# Side chains at the interface of a Rho-binding antiterminator minibinder

The target is the Rho-binding antiterminator from Marinobacter: MAGAKPFLETSLRSKLTRYILQQQMVELVYRDASGQVQVVHSRIRDLFTRPGGDFLALDKGVLLAVDHILIIDGQNLNAY

The starting design is a minibinder of 93 residues: MSPLELARRLLELNRREAAKGLPGGDPTEVKAVIEEALRKAAEGPDAEAYDEIYQLARVLLNAMQGTNTVGVSLEDIADWLEERIERLIRRLA

Modelled complex:
């Protein structure tokens, strides 16, 4: 199942940009390539936009497309 | 190596591995960058620069091994790495 929309909404993008600048640790819940739900605690080091969608760079070389992310820091990306 | 020298080394490695076609390749040189960056970040001088090199090198290693990337194409990863390593080099120069 596709998770969230492929691009971040403006308000969430602004919040994540602040997290990046402040190097804040956040909890992320995401669906991995096998479809299993994973929970990580990590800084968000970068946000990158490409034609097909946004992705986040986390600690230790982890990259996640935004449409695989379910929850960031308690905010459900699928709950409009 | 200084942060600038190590970042330039990582840029060369990313370009070379992307040209060969990811995933794959011998990870020895990228692992060496990771090990030096991690060690030097812990030593104190220029810790932030070495930490950034470490994080970027981990992305390249993961791309070579086909791990820890979810929903992101290998071409996008290589392009992102090129841009971010070049940005780091400009800041350090």
């Amino acid at each position: 199942m596709a998770g969230a929309k492929p691009f971040l909404e403006t308000s969430l993008r602004s919040k994540l940009t602040r997290y990046i600048l402040q190097q804040q640790m956040v909890e992320l819940v995401y669906r991995d390539a096998s479809g299993q739900v994973q929970v990580v605690h990590s800084r968000i080091r970068d946000l990158f936009t490409r034609p097909g969608g946004d992705f986040l760079a986390l600690d230790k070389g982890v990259l996640l497309a935004v449409d695989h992310i379910l929850i960031i820091d308690g905010q459900n990306l699928n709950a409009y | 190596m200084s942060p600038l020298e190590l970042a330039r080394r990582l840029l060369e490695l990313n370009r070379r591995e992307a040209a060969k076609g990811l995933p794959g390749g011998d990870p020895t040189e990228v692992k060496a960058v990771i090990e030096e960056a991690l060690r030097k970040a812990a030593e104190g001088p220029d810790a932030e620069a070495y930490d950034e090199i470490y994080q970027l090198a981990r992305v390249l290693l993961n791309a070579m091994q086909g791990t820890n990337t979810v929903g992101v194409s290998l071409e996008d990863i290589a392009d992102w790495l090129e841009e971010r390593i070049e940005r780091l080099i400009r800041r350090l120069a």

The site lies mostly on the target's strands. Target Phe48, Phe55, Ala57 and Leu63 form a hydrophobic patch, accompanied by charged Arg45, Asp46 and Arg50 and the accessible backbone of Lys60 and Gly61. The binder meets it with helix 3, helix 4 and the loop between them.

All structures and binding effects here are computed, and would take experiments to confirm. Each variant makes substitutions in the parent sequence, meaning the best binder design so far, and is compared with it.

## Helix 3 and the adjoining loop

Does changing asparagine 62 to histidine make binding stronger, weaker or no different? Binder Asn62 hydrogen-bonds to the backbone of target Lys60 and Gly61. The prediction is weaker binding. Histidine rests against target Gly61 but makes neither bond, which probably costs more than binder Arg58 recovers by bonding to the target's Lys60 backbone.

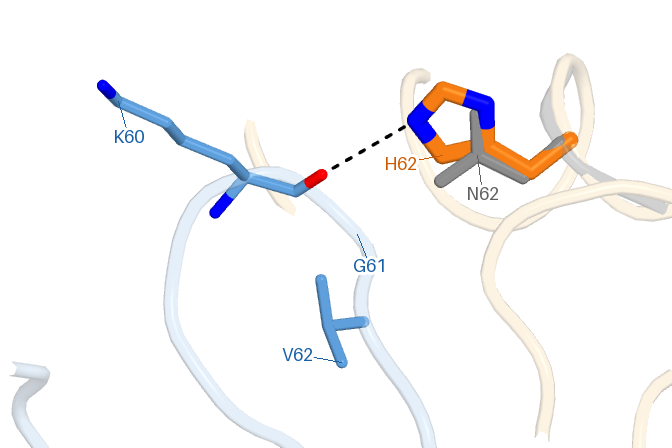
Asparagine 62 to histidine, with the old side chain gray, the new one orange, and target Lys60, Gly61 and Val62 blue. Dashes in these pictures mark polar contacts in a single prediction; some don't hold up in repeat predictions, and the text doesn't count them.

Would binding weaken or strengthen with glutamine 55 to lysine, glycine 71 to tryptophan and arginine 84 to histidine? On the target, the glutamine contacts Arg45 and Lys60, the glycine backbone bonds to Arg50, and the arginine pairs with Asp46. It most likely weakens greatly. No reliable bound arrangement emerges, so repulsion from target Arg45, loop crowding and a lost salt bridge are only possible causes.

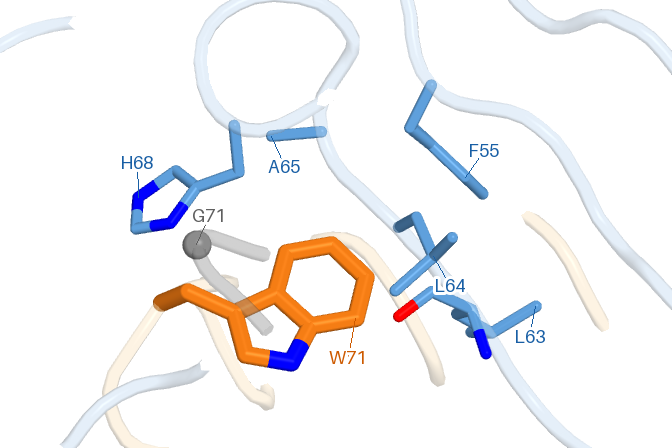
Glycine 71 to tryptophan, overlaid on the parent's pose near target Phe55, Leu63, Ala65 and His68.

Does glycine 71 to aspartate deserve priority? The glycine's backbone hydrogen-bonds to target Arg50. Not particularly, since predicted binding is about the same. Aspartate touches target His68 but sits near the like charge of target Asp67, and these effects may offset each other.

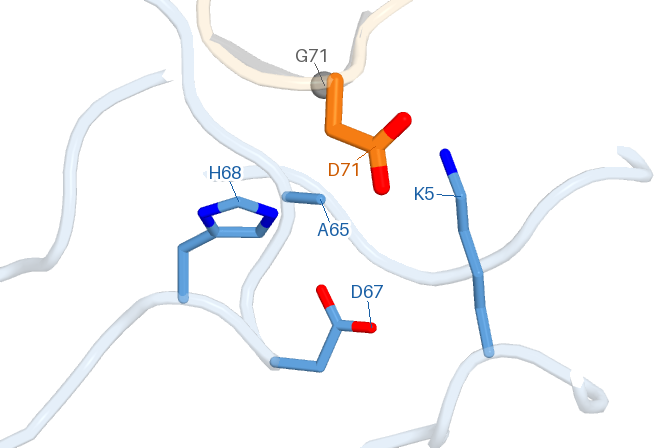
Glycine 71 to aspartate beside target Lys5, Ala65, Asp67 and His68.

Where do isoleucine 34 to valine, arginine 58 to methionine and threonine 69 to phenylalanine together belong: stronger, weaker or unchanged? The isoleucine, in helix 2, has no steady target contact, while the arginine touches target Lys60 and the threonine target Leu63. Predicted binding is far stronger, and this variant becomes the parent sequence. The contact partners stay the same, so they do not explain the gain. Removing a positive charge beside target Lys60 may help, but no substitution is tested alone.

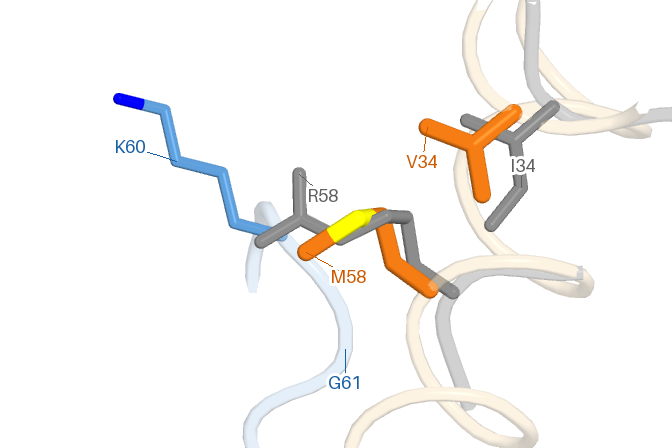
Arginine 58 to methionine and isoleucine 34 to valine, with target Lys60 and Gly61.

## The hydrophobic patch and its rim

Would tryptophan 80 to tyrosine bind more weakly or more strongly? This helix 4 tryptophan hydrogen-bonds to target Asp46 and lies against target Phe48, Ala57 and Leu63. More strongly, the prediction says, and Tyr80 joins the parent sequence. Tyrosine keeps the hydrogen bond and meets target Phe48 and Phe55. The smaller ring may let the helix settle better, as binder Asp79 now lies against target Arg50 and binder Arg84 bonds to the target's Leu47 backbone.

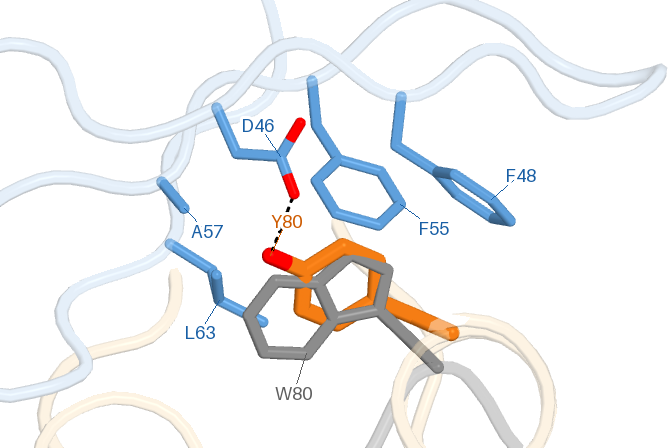
Tryptophan 80 to tyrosine among target Asp46, Phe48, Phe55, Ala57 and Leu63.

Is valine 59 to lysine one to prioritize? The valine, in helix 3, sits against target Gly61 and Leu63. No, predicted binding falls sharply. Lysine keeps both contacts and reaches target Ala57, but probably pays heavily for bringing a charge into hydrophobic surroundings.

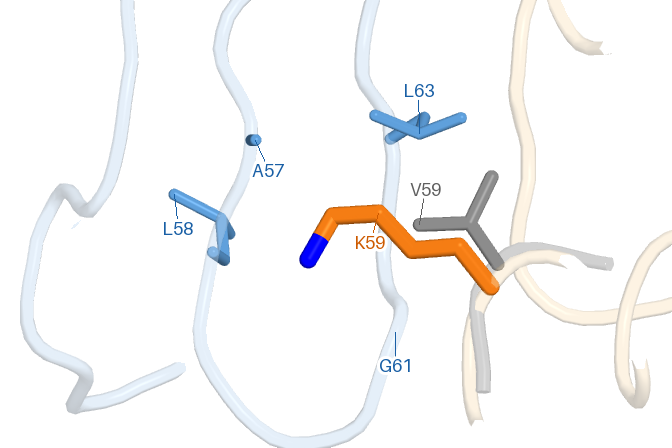
Valine 59 to lysine near target Ala57, Gly61 and Leu63.

Is binding stronger, weaker or unchanged with aspartate 51 to glutamate, asparagine 68 to glycine and valine 70 to alanine? The aspartate pairs with target Arg45. The two loop residues bond to the target backbone at Leu63 and Ala65, with other contacts including target Val62 and Leu64. Modelled binding is essentially unchanged. The smaller residues give up those last two contacts, but the salt bridge and backbone bonds survive, suggesting that the loop's backbone matters more here than its side chains.

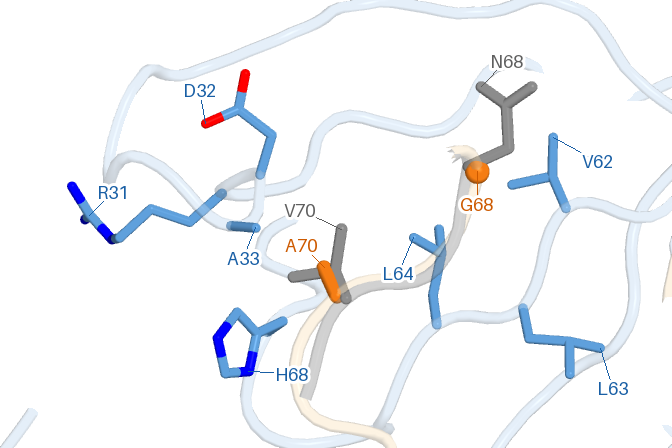
Valine 70 to alanine and asparagine 68 to glycine, with target Asp32, Val62, Leu63, Leu64 and His68.

Would glycine 24 to serine, aspartate 51 to glutamate and phenylalanine 69 to threonine loosen or tighten binding? The glycine has no steady target contact, the aspartate pairs with target Arg45, and the phenylalanine now only grazes target Leu63. Probably neither, as the predictions are roughly equal. The replacements behave much like the originals, which suggests that binder Phe69 is dispensable in this parent.

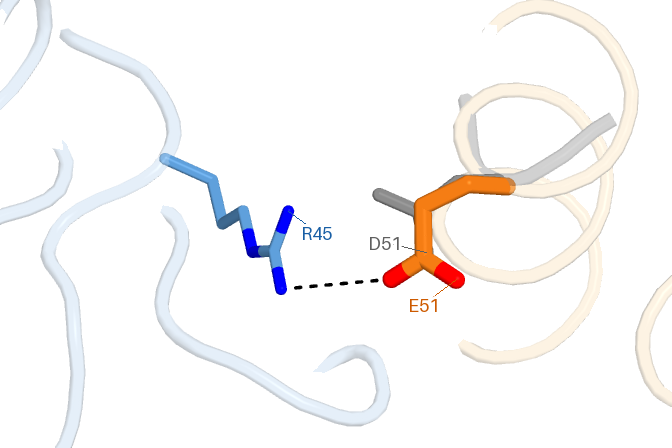
Aspartate 51 to glutamate beside target Arg45.

## The two helices and their charged partners

Should valine 72 to methionine, aspartate 76 to tyrosine and arginine 84 to methionine get priority? The valine touches target Phe55, Leu63 and Ala65, the aspartate pairs with target Arg50, and the arginine with target Asp46. No, binding is expected to fall. Binder Met72 reaches target Phe48, Tyr76 leans on target Arg50 and Pro51, and Met84 scarcely meets target Asp46. Losing both salt bridges probably outweighs a new one between binder Glu83 and target Arg50.

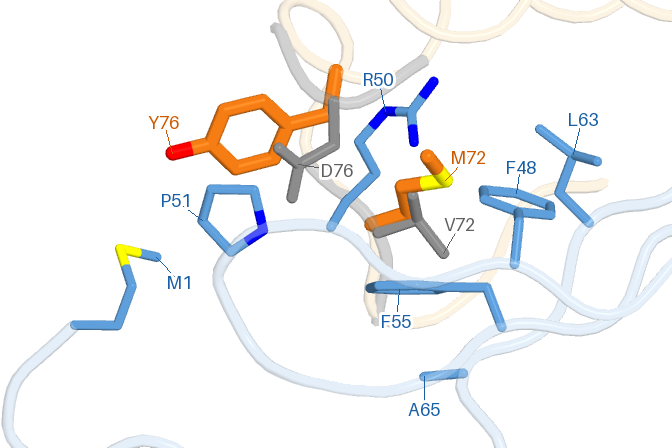
Valine 72 to methionine and aspartate 76 to tyrosine, with target Phe48, Arg50, Pro51, Phe55 and Leu63.

Do aspartate 51 to threonine, glutamine 55 to glutamate and valine 59 to asparagine give a stronger, weaker or equal binder? The aspartate and glutamine contact target Arg45, and the valine target Gly61 and Leu63. A weaker one is predicted. Binder Glu55 takes over the salt bridge to target Arg45 but approaches negative target Asp59, while binder Asn59 loses target Leu63. Either could contribute.

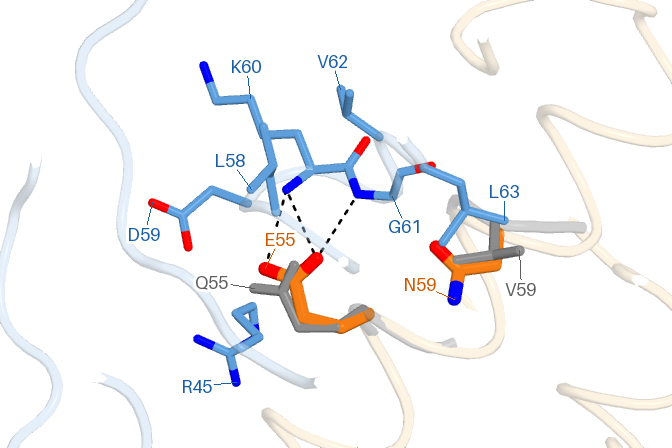
Glutamine 55 to glutamate and valine 59 to asparagine, near target Arg45, Asp59, Gly61 and Leu63.

Would binding be weaker or stronger with phenylalanine 69 to isoleucine, aspartate 79 to proline and tyrosine 80 to tryptophan? On the target, the originals respectively graze Leu63, pair with Arg50, and contact Asp46, Phe48 and Phe55. Weaker, by prediction. Binder Ile69 and Trp80 both reach target Leu63, but Pro79 leaves target Arg50 and binder Arg84 loses contacts. Proline may distort helix 4, and tryptophan has already fared worse than tyrosine here.

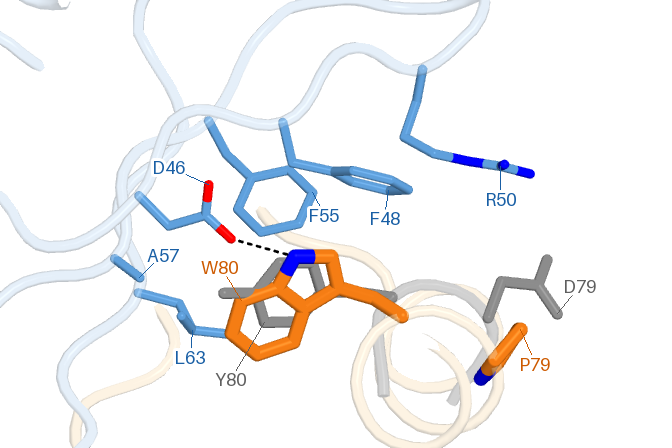
Tyrosine 80 to tryptophan and aspartate 79 to proline, with target Asp46, Phe48, Arg50 and Phe55.

Is there reason to favor leucine 11 to methionine, glutamine 55 to asparagine and valine 59 to threonine? The leucine, in helix 1, has no lasting target contact. The glutamine meets target Arg45 and the Lys60 backbone, and the valine target Gly61 and Leu63. None in particular, for computed binding holds steady. Binder Asn55 keeps both contacts and Thr59 still touches target Leu63, probably because threonine is shaped like valine.

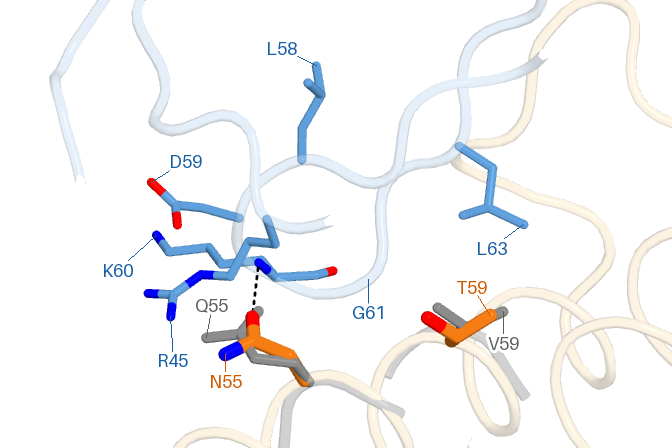
Glutamine 55 to asparagine and valine 59 to threonine, near target Arg45, Lys60, Gly61 and Leu63.

Do leucine 13 to isoleucine, glutamine 55 to aspartate and phenylalanine 69 to asparagine strengthen binding, weaken it or leave it alone? The leucine has no steady target partner, the glutamine touches target Arg45 and bonds to Lys60, and the phenylalanine brushes target Leu63. They are predicted to weaken it. Binder Ile13 and Asn69 make little or no contact, while Asp55 stays against target Arg45 without the backbone bond, a plausible cause.

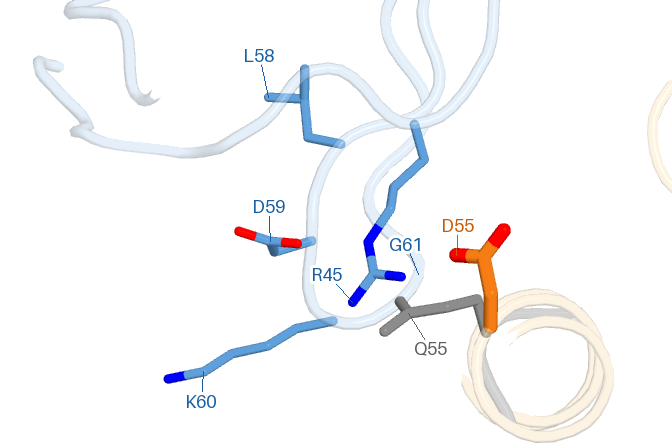
Glutamine 55 to aspartate beside target Arg45, Asp59 and Lys60.

Would tyrosine 80 to arginine bind less tightly or more? The tyrosine bonds to target Asp46 and nestles against target Phe48 and Phe55. Far less tightly, the prediction says. Arginine retains only Phe48 of those partners and nears target Arg50, which loses its pairing with binder Asp79. Lost aromatic packing and charge repulsion are the likely reasons.

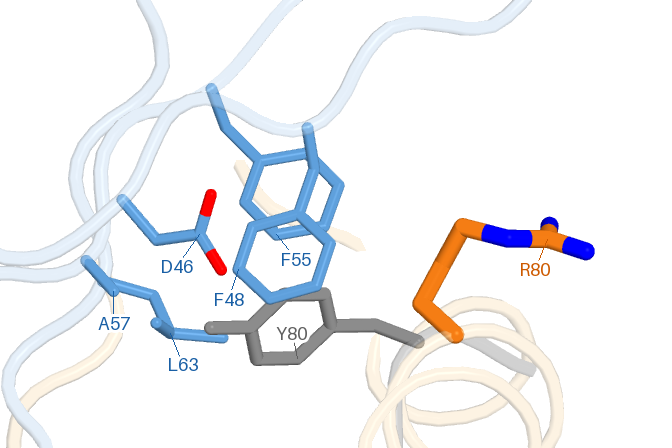
Tyrosine 80 to arginine among target Asp46, Phe48, Phe55 and Leu63.

## Backbone bonds and the polar edges

Do glutamine 55 to threonine, asparagine 68 to aspartate and arginine 84 to methionine merit priority? The originals bond to the target backbone at Lys60, Leu63 and Leu47 respectively, and the arginine also pairs with target Asp46. No, modelled binding drops steeply. All three replacements only skim the target, and binder Val70 and Tyr80 lose hydrogen bonds to target Leu63 and Asp46. The damage seems to be spread across the interface.

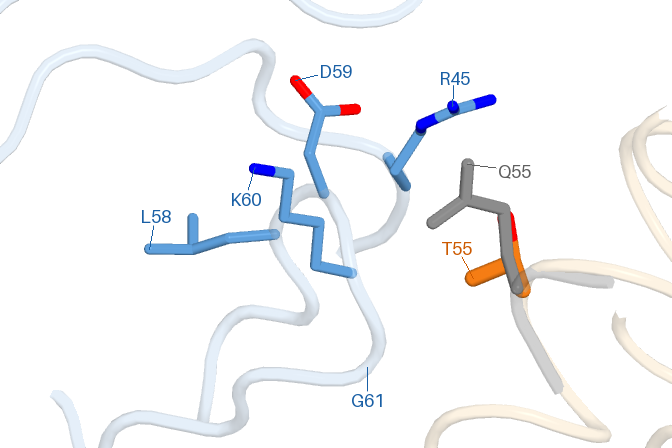
Glutamine 55 to threonine near target Arg45, Leu58, Lys60 and Gly61.

Is a variant with glycine 71 to leucine, glutamate 83 to tyrosine and arginine 84 to histidine stronger, weaker or the same? On the target, the glycine brushes Ala65 and His68, the glutamate touches Phe48, and the arginine engages Asp46, Leu47 and Phe48. It is computed to be far weaker. Binder Leu71 meets target His68, and Tyr83 target Phe48. Binder His84 hydrogen-bonds to target Asp46, but the salt bridge and binder Tyr80's bond to that aspartate are gone, which may explain the fall.

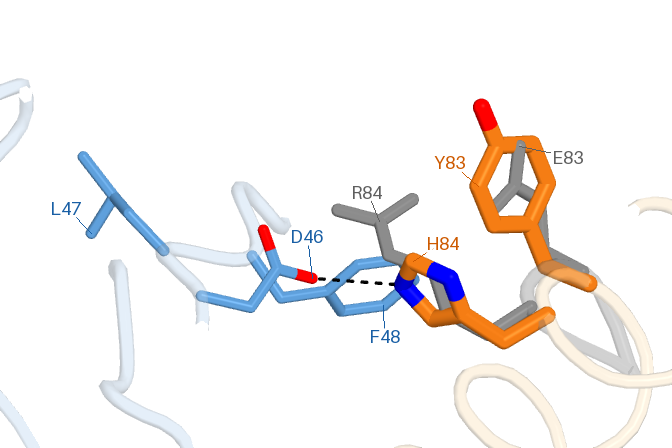
Arginine 84 to histidine and glutamate 83 to tyrosine, with target Asp46, Leu47 and Phe48.

Would aspartate 79 to glutamate weaken or strengthen binding? The aspartate forms a salt bridge with target Arg50. Probably neither, since predicted binding is roughly equal. Glutamate makes no steady contact, so this bridge seems expendable, perhaps because binder Asp76 pairs with the same arginine.

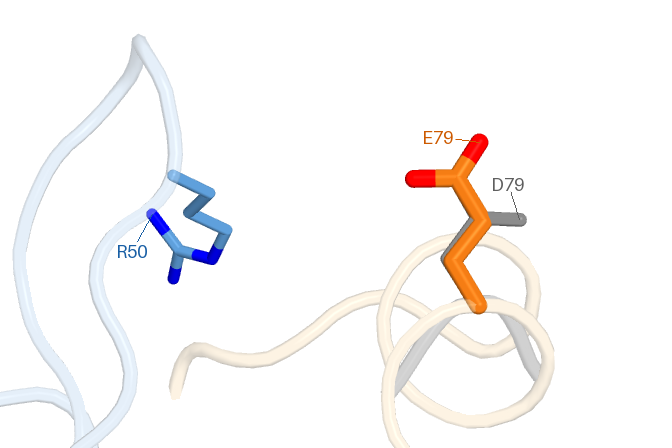
Aspartate 79 to glutamate beside target Arg50.

Should asparagine 62 to histidine be prioritized in the current parent sequence? The asparagine still bonds to the backbone of target Lys60 and Gly61. There is no particular reason to, as expected binding is about the same. Here histidine both touches target Gly61 and keeps the bond to its backbone, which may be why this parent tolerates a substitution that the starting design does not.

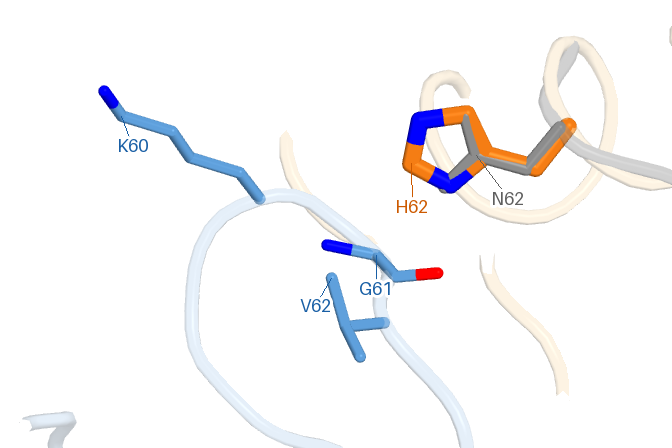
Asparagine 62 to histidine near target Lys60, Gly61 and Val62.

## The whole interface

The best design carries isoleucine 34 to valine, arginine 58 to methionine, threonine 69 to phenylalanine and tryptophan 80 to tyrosine. Its interface is confidently modelled, and it is predicted to bind far better than the start.

Its sequence is: MSPLELARRLLELNRREAAKGLPGGDPTEVKAVVEEALRKAAEGPDAEAYDEIYQLAMVLLNAMQGTNFVGVSLEDIADYLEERIERLIRRLA

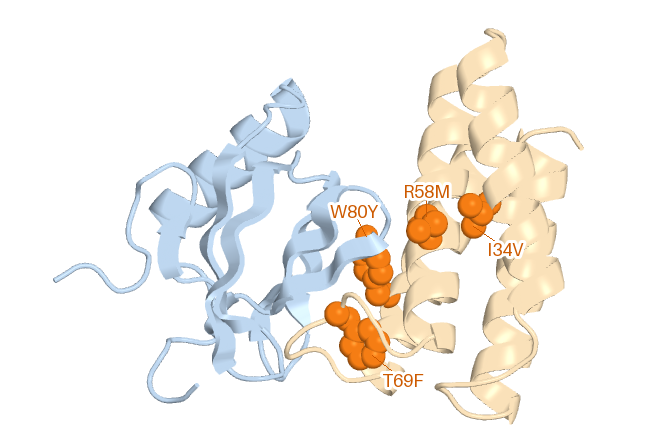
The final complex, with the target pale blue, the binder pale orange and the side chains that differ from the start as orange spheres.

What does this target want from a binder? On helix 4, the predictions favor tyrosine at position 80, covering target Phe48 and Phe55 while bonding to Asp46. They also favor binder Arg84 opposite target Asp46 and an acid such as binder Asp76 opposite target Arg50. Every variant replacing Arg84 fares worse, though none changes it alone.

On helix 3, the favored designs have methionine at 58, a compact, uncharged valine or threonine at 59, and amides at 55 and 62 that bond to the target backbone. The binder loop accepts smaller side chains at 68 and 70 when its backbone stays paired with target Leu63 and Ala65. The predictions argue against positive charge at binder positions 59 and 80 and, less certainly, against acids at 55 or proline within helix 4.